A nanobody against the omega subunit of RNA polymerase

A tyrosine on a helix was the landmark of this site on the DNA-directed RNA polymerase subunit omega from Campylobacterales. Aliphatic and basic side chains followed it along the helix, and the target's C-terminal strand lay alongside.

Target sequence: MNRLEITLSKALPFVGGDIYLLAIIVAKRAEQIANGDEPMVSENEIKDYKPADIALLELSKGLLEYDVA

Starting nanobody: QVQLQESGGGSVQAGGSLRLSCVASGSKFSFEVLDWYRQAPGKQRELVAGISDSGTPQYGDFVKGRFTISRDNAKNTVYLQMDSLKPEDTAVYYCAALQQIGRRKFVFYWGHGTQVTVSS

Predicted starting complex, target first:
């Protein structure tokens, strides 16, 4: 099981298993990172990660907040 | 408080068409995504269509080109044009919305639902 599969399995519960919502949240955060926003995880942890993978990791760690109103 | 109100549901014969509308109110902020979900009796709620604030649509596999989602950002309104309706499209259709309210915070809202019934 590679890191991406493990990260996905940890992130998906935060959006209630909804892959569409996961993809949209990740894409929005990835755009911020690609545009120069600082990642919320250490550089050691995200070595060679693409912005989308960084965003997924942030969500998997609960660093992005998701609520159902 | 954000509220989503669906309209346009009803009964139609198979092969017919309906147009659903959903108005989002109660926030000055735009919505990142506006969605339509549906739930038939005894089934899981499933994504029908979604549309981003840039206008990029996505559709559930079962749609197969029969439905078209669109949005009017000035009115915070999302539409679902449903053509070539089949009895299996019978369900309660829910509007839903994703809003980013801070750099790190997203909120998801559900509408009240509108019934669509397709007779054979």
């Amino acid at each position: 099981m590679n890191r991406l599969e493990i990260t996905l399995s940890k992130a998906l519960p935060f959006v209630g298993g909804d892959i569409y919502l996961l993809a949209i949240i990740v894409a929005k955060r990835a755009e911020q990172i690609a545009n120069g926003d600082e990642p919320m995880v250490s550089e050691n942890e995200i070595k060679d990660y693409k912005p989308a993978d960084i965003a997924l990791l942030e969500l998997s760690k609960g660093l992005l907040e998701y609520d159902v109103a | 408080q954000v509220q989503l109100q669906e309209s346009g549901g009803g009964s139609v014969q198979a092969g017919g068409s309906l147009r659903l509308s959903c108005v989002a109110s109660g926030s000055k902020f735009s919505f990142e995504v506006l969605d339509w979900y549906r739930q038939a009796p005894g089934k899981q709620r499933e994504l029908v269509a979604g549309i981003s604030d840039s206008g990029t649509p996505q559709y559930g596999d079962f749609v197969k080109g029969r439905f078209t989602i669109s949005r009017d950002n000035a009115k915070n309104t999302v539409y679902l044009q449903m053509d070539s309706l089949k009895p299996e499209d019978t369900a309660v259709y829910y509007c839903a919305a994703l809003q980013q309210i801070g750099r790190r915070k997203f909120v998801f809202y559900w509408g009240h639902g509108t019934q669509v019934t397709v007779s054979s």

Numbering ran sequentially along each chain, without an antibody scheme. At the start, binder V33, L47 and Q58 surrounded that tyrosine, Y20, while binder E32 and D53 formed salt bridges with target K28. CDR3 paired with the backbone of target E65, D67 and A69 and laid hydrophobic side chains against the helix. Each mutant was built on and compared with the best design so far, called the reference. Every structure, gain, loss and tie described here was computed rather than measured.

Mutant 1. Q58E placed a charge on a CDR2 residue that rested against target Y20. The replacement was predicted to be neutral and was not kept. Glutamate made the same contact, suggesting that the shared shape mattered more than the charge.

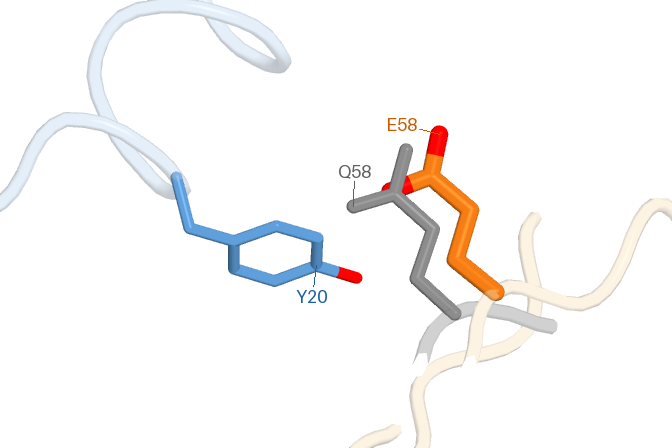
Q58E beside target Y20, with the old side chain gray, the new one orange and the target blue. Each close-up shows one of several predicted models, with close polar atoms joined by dashes; the description keeps to bonds found in a majority of the models.

Mutant 2. E32N+D53N+L98I neutralized both acidic partners of target K28 and reshaped the CDR3 leucine lying on target I24 and I25. Predicted affinity fell sharply. No reliable binding mode emerged. Loss of the salt bridges was a plausible cause, but could not be separated from L98I.

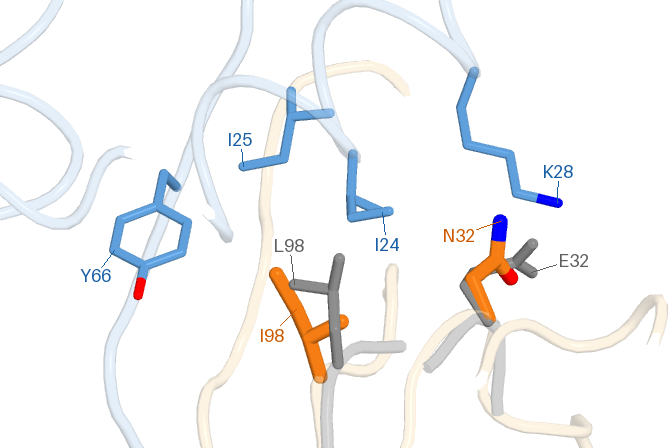
L98I and E32N, superimposed on the reference pose, with target I24, I25, K28 and Y66.

Mutant 3. Y109L removed the CDR3 ring that leaned on the target's terminal A69. The predicted effect was negative. The complex could not be modelled with confidence, so the contacts offered no explanation.

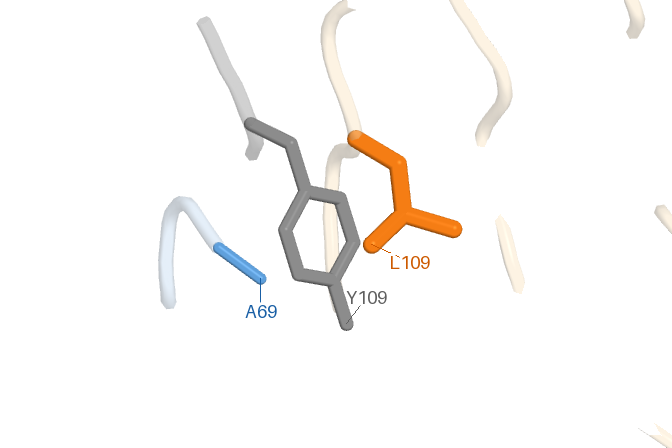
Y109L next to target A69.

Mutant 4. S52T+F108L altered a CDR2 serine with no stable target contact and a CDR3 phenylalanine seated against target L21 and Y66. Predicted affinity rose greatly, and this became the reference. L108 retained both side-chain contacts and the backbone hydrogen bonds to target D67 and A69. T52 still had no steady partner, while binder D35 now packed against target Y20. Leucine may have fitted better between helix and strand, although neither replacement was tested alone.

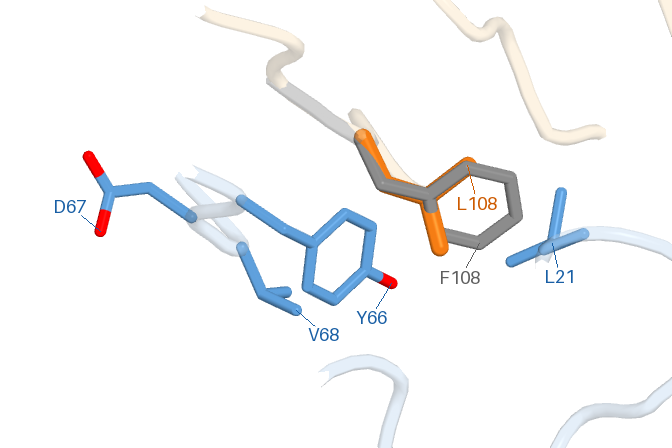
F108L among target L21, Y66, D67 and V68.

Mutant 5. G50V+R103E enlarged a CDR2 glycine that grazed target Y20 and reversed the charge of a CDR3 arginine paired with target D37. The combination was predicted to be strongly deleterious. V50 only brushed target I24, E103 only brushed target R29 and Q32, and the D37 bridge was gone. Despite new contacts elsewhere, binder V33 lost Y20, and binder D35 lost both packing and a hydrogen bond to it. Crowding near the tyrosine and the charge reversal could both have contributed.

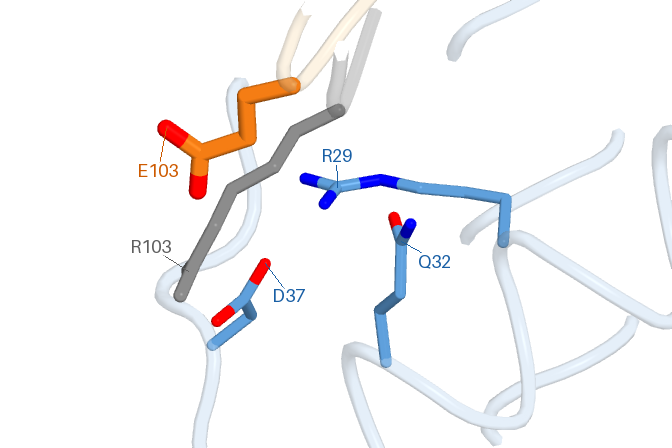
R103E with target R29, Q32 and D37.

Mutant 6. L98W+K105H+L108F put three rings into CDR3. L98 had touched target I24, K105 had met target E65 and formed a salt bridge with D67, and L108 had rested on target L21 and Y66. The mutant was far inferior by the score. Its placement was uncertain; excess bulk against the helix was one possible reason.

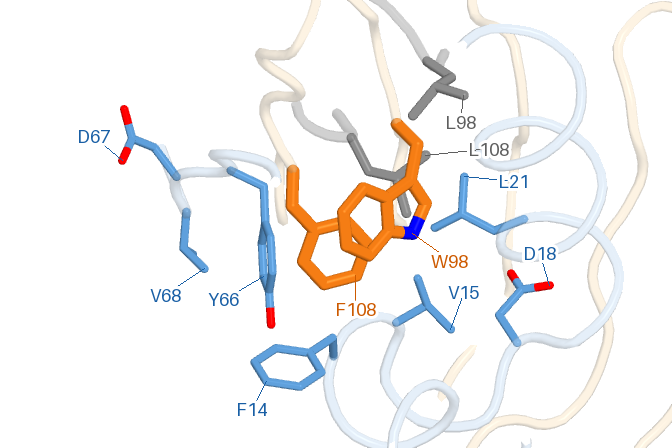
L108F and L98W with target F14, V15, D18, L21, Y66, D67 and V68.

Mutant 7. Q58R+R103Y+Y109F changed the partners of target Y20, D37 and A69, respectively. Together they were expected to reduce affinity. R58 and F109 preserved the earlier packing, whereas Y103 merely skimmed target R29, Q32 and D37. Trading a salt bridge for a loosely held ring was the most visible difference, though not an isolated cause.

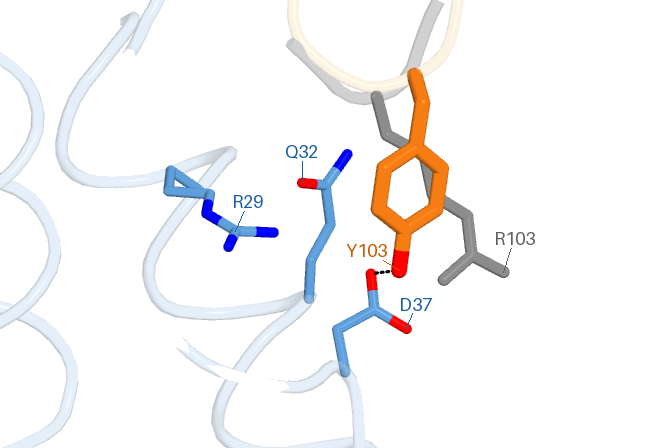
R103Y near target R29, Q32 and D37.

Mutant 8. V33I added one carbon to a CDR1 residue in contact with target Y20 and I24. Predicted affinity fell. Isoleucine kept I24 but lost Y20, which suggested that there was little room for a larger branched side chain.

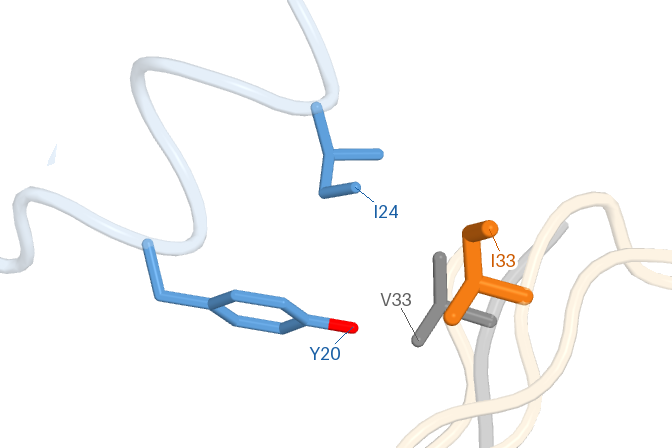
V33I beside target Y20 and I24.

Mutant 9. R103F+F106Y+L108V replaced the arginine bridged to target D37, added a hydroxyl to the ring on target I25 and K28, and shortened the leucine on target L21 and Y66. The predicted effect was strongly negative. The model gave no dependable pose, perhaps because two hydrophobic anchors of CDR3 had been disturbed at once.

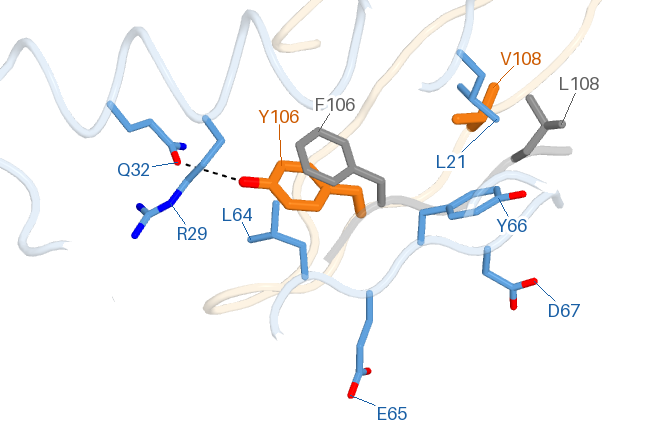
F106Y and L108V with target L21, R29, Q32, L64, E65, Y66 and D67.

Mutant 10. V33S put a small polar residue where valine had lain against target Y20 and I24. It was predicted to be beneficial and joined the reference. Serine made only glancing contact with the helix, so added packing did not explain the gain. Taken with V33I, the result suggested that less bulk here let the surrounding interface settle better.

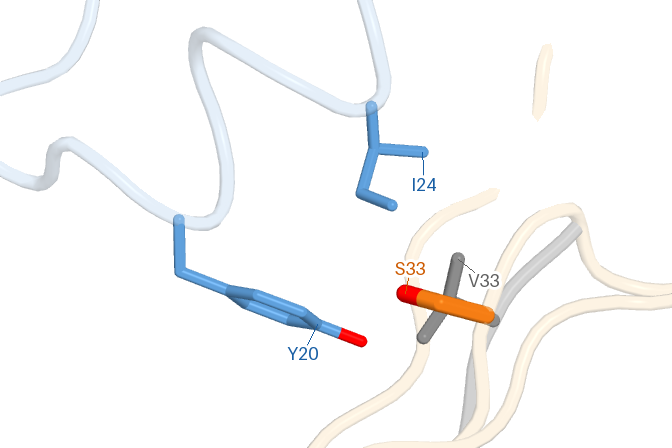
V33S beside target Y20 and I24.

Mutant 11. E32Y+R103H+F106I replaced the salt-bridge partners of target K28 and D37, along with the ring covering target I25 and K28. Predicted affinity dropped steeply. No trustworthy pose was found. K28 stood to lose both a countercharge and an aromatic neighbour, which may have been too much together.

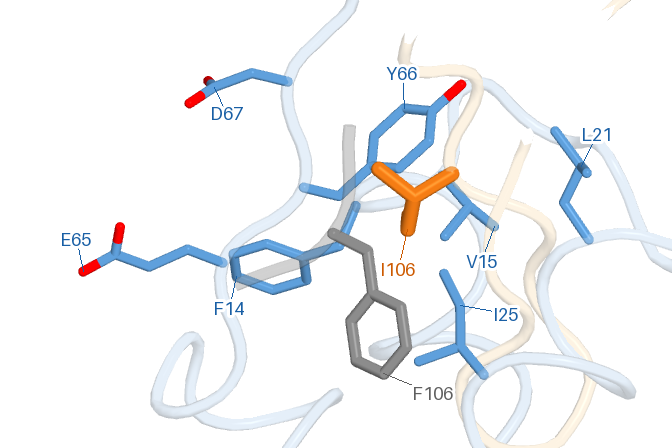
F106I, superimposed on the reference pose, with target F14, V15, L21, I25, E65, Y66 and D67.

Mutant 12. G55Y+R104G added a ring at a CDR2 position without a steady contact and removed the CDR3 side chain lying on target M40. The pair was predicted to be neutral, and the reference stood. Y55 found no lasting partner, and G104 kept the backbone bond to target E65. Binder R103 took over M40 and bonded to the backbone of target E38, while binder K105 lost its bridge to target D67. These shifts may have cancelled out.

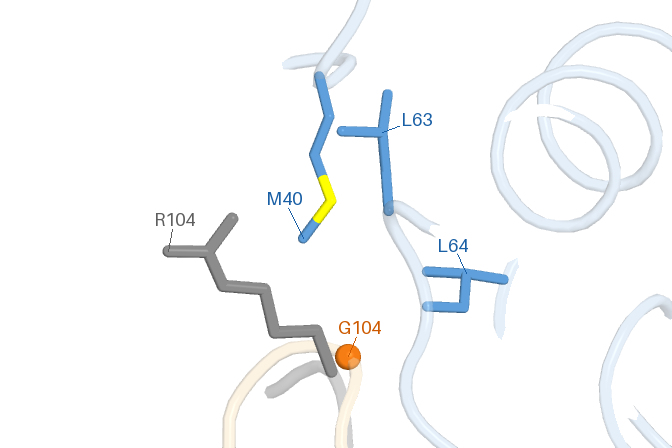
R104G with target M40, L63 and L64.

Mutant 13. Q100A+R103P+R104G trimmed three long CDR3 side chains. Q100 had grazed target Q32, R103 had paired with target D37 while sitting near the like-charged R29, and R104 had covered target M40. The set was expected to enhance affinity and was carried forward. A100 packed against target K28, the backbones of binder G102 and G104 hydrogen-bonded to target Q32, and binder L98 reached target I25. P103 made only light contacts, and the salt bridges of binder D53 and K105 also disappeared. A closer-fitting loop with less repulsion from R29 may have outweighed the lost ion pairs, but no single replacement could be credited.

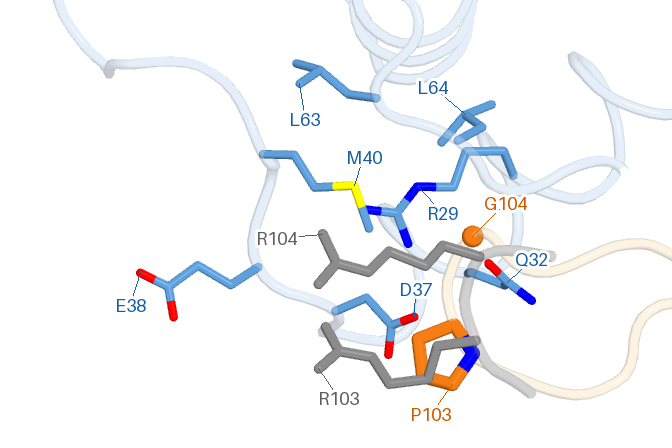
R104G and R103P with target R29, Q32, D37, E38, M40, L63 and L64.

Mutant 14. G50F placed a ring on the CDR2 glycine at the edge of target Y20. It was predicted to be highly deleterious. F50 packed against target Y20 and I24, but binder D35 and Q58 both lost hold of Y20. The new ring apparently displaced interactions worth more than its own.

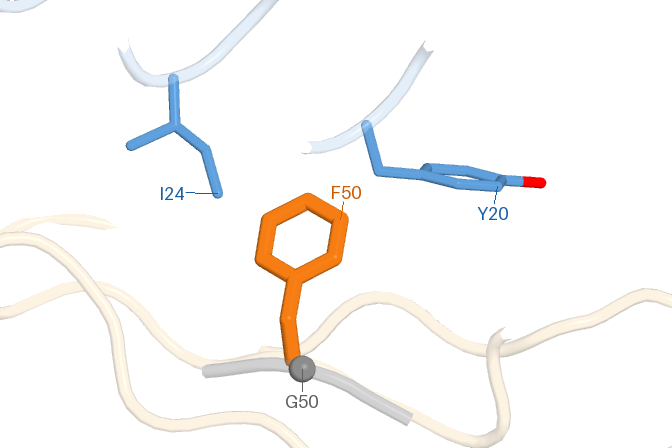
G50F with target Y20 and I24.

Mutant 15. F106M+L108Q changed the ring lying on target I25, K28 and R29 and the leucine on target L21 and Y66. The mutant was inferior by the score. Backbone pairing survived, but M106 lost R29, and Q108 lost L21 while gaining a hydrogen bond to Y66. Binder E32 also came near the like-charged target E31. The new polar bond probably failed to repay the lost packing.

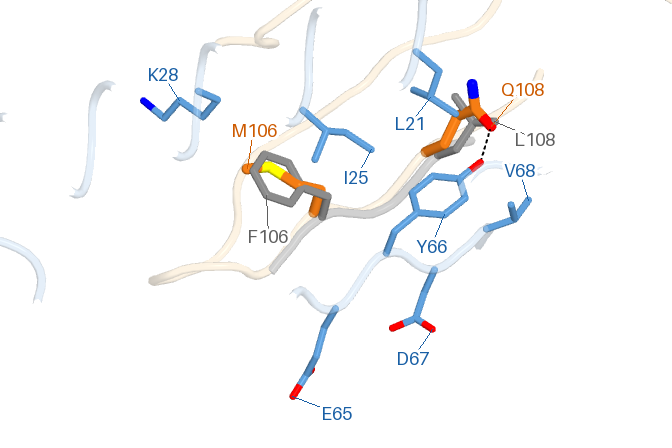
F106M and L108Q with target L21, I25, K28, E65, Y66, D67 and V68.

Mutant 16. G50Y gave a phenol side chain to the glycine that lightly touched target Y20. Predicted affinity fell a long way. Like phenylalanine, Y50 contacted target Y20 and I24 and separated binder D35 and Q58 from Y20. The hydroxyl offered no rescue, pointing to size as the problem.

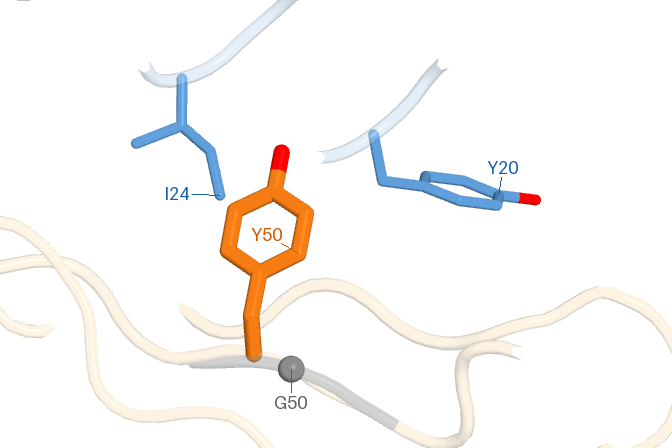
G50Y with target Y20 and I24.

Mutant 17. S33K+G104R lengthened the serine bordering target Y20 and I24 and restored arginine where the glycine backbone had bonded to target Q32 and E65. The predicted effect was large and negative. K33 hydrogen-bonded to Y20 and touched I24, and R104 regained target M40. However, both loop backbone bonds to Q32 vanished, as did the bond from binder Y37 to target D18. Either long side chain may have spoiled a close fit.

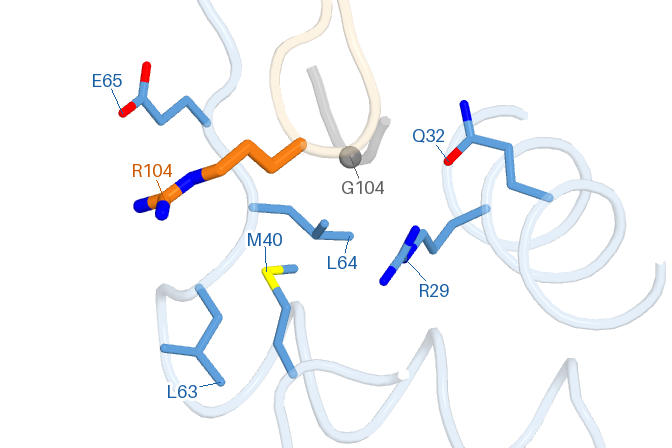
G104R with target R29, Q32, M40, L63, L64 and E65.

Mutant 18. S33T+D35E+G50K enlarged three residues around target Y20, which D35 had held by packing and a hydrogen bond and the others had only grazed. This was expected to reduce affinity severely. T33 had no stable contact, E35 moved onto target I24, and K50 scarcely reached that residue. Binder Q58 lost Y20, and binder Y37 lost its bond to target D18. The space for the tyrosine was probably overfilled.

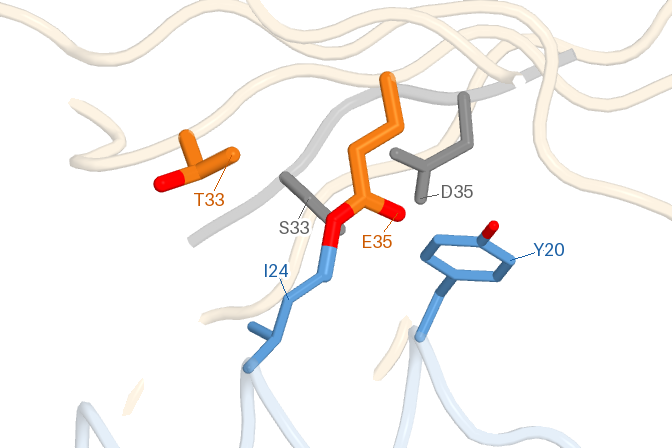
D35E and S33T with target Y20 and I24.

Mutant 19. F106Y added a hydroxyl to the CDR3 ring resting on target I25, K28 and R29. It was predicted to be deleterious. Y106 kept I25, K28 and the backbone pairing, touched target L64 and hydrogen-bonded to target Q32, but lost R29. Shifting the ring or partly burying its hydroxyl may have cost more than the new bond returned.

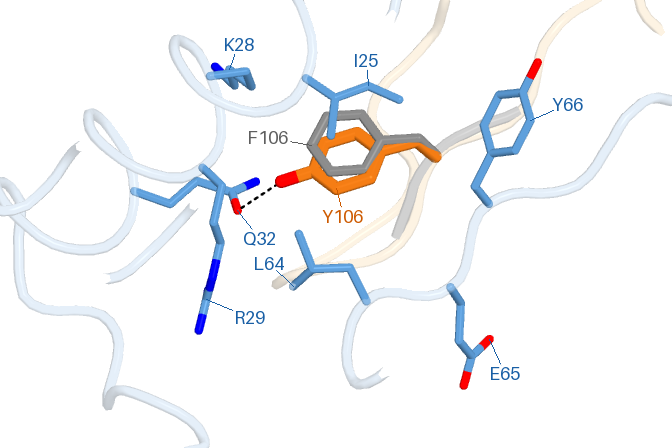
F106Y with target I25, K28, R29, Q32, L64, E65 and Y66.

The best design overall was mutant 13, which carried V33S+S52T+Q100A+R103P+R104G+F108L. It was far superior to the starting nanobody by the score, and its interface was predicted with confidence.

Final sequence: QVQLQESGGGSVQAGGSLRLSCVASGSKFSFESLDWYRQAPGKQRELVAGITDSGTPQYGDFVKGRFTISRDNAKNTVYLQMDSLKPEDTAVYYCAALQAIGPGKFVLYWGHGTQVTVSS

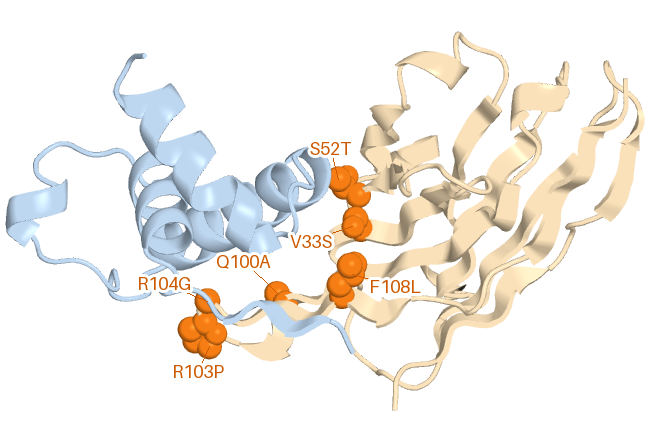
The whole final complex, with the target pale blue, the binder pale orange and side chains that differ from the start as orange spheres.

The predictions favored a CDR3 that paired its backbone at positions 104, 106 and 108 with target E65, D67 and A69 while turning nonpolar side chains toward the helix. The preferred set was binder L98 on target I24 and I25, F106 on target I25, K28 and R29, and L108 on target L21 and Y66. Tyrosine did better than leucine at binder position 109. A compact loop with A100, P103 and G104, offering its backbone to target Q32, was favored as a unit. Binder E32 supplied the remaining salt bridge to target K28, though it was never tested alone.

Around target Y20, the predictions favored space: glycine at binder position 50 and serine at 33, with binder D35, L47 and Q58 holding the tyrosine and binder Y37 bonded to target D18. They argued against added bulk at 33 or 50 and against polar groups on the nonpolar CDR3 anchors, even when those replacements made new contacts.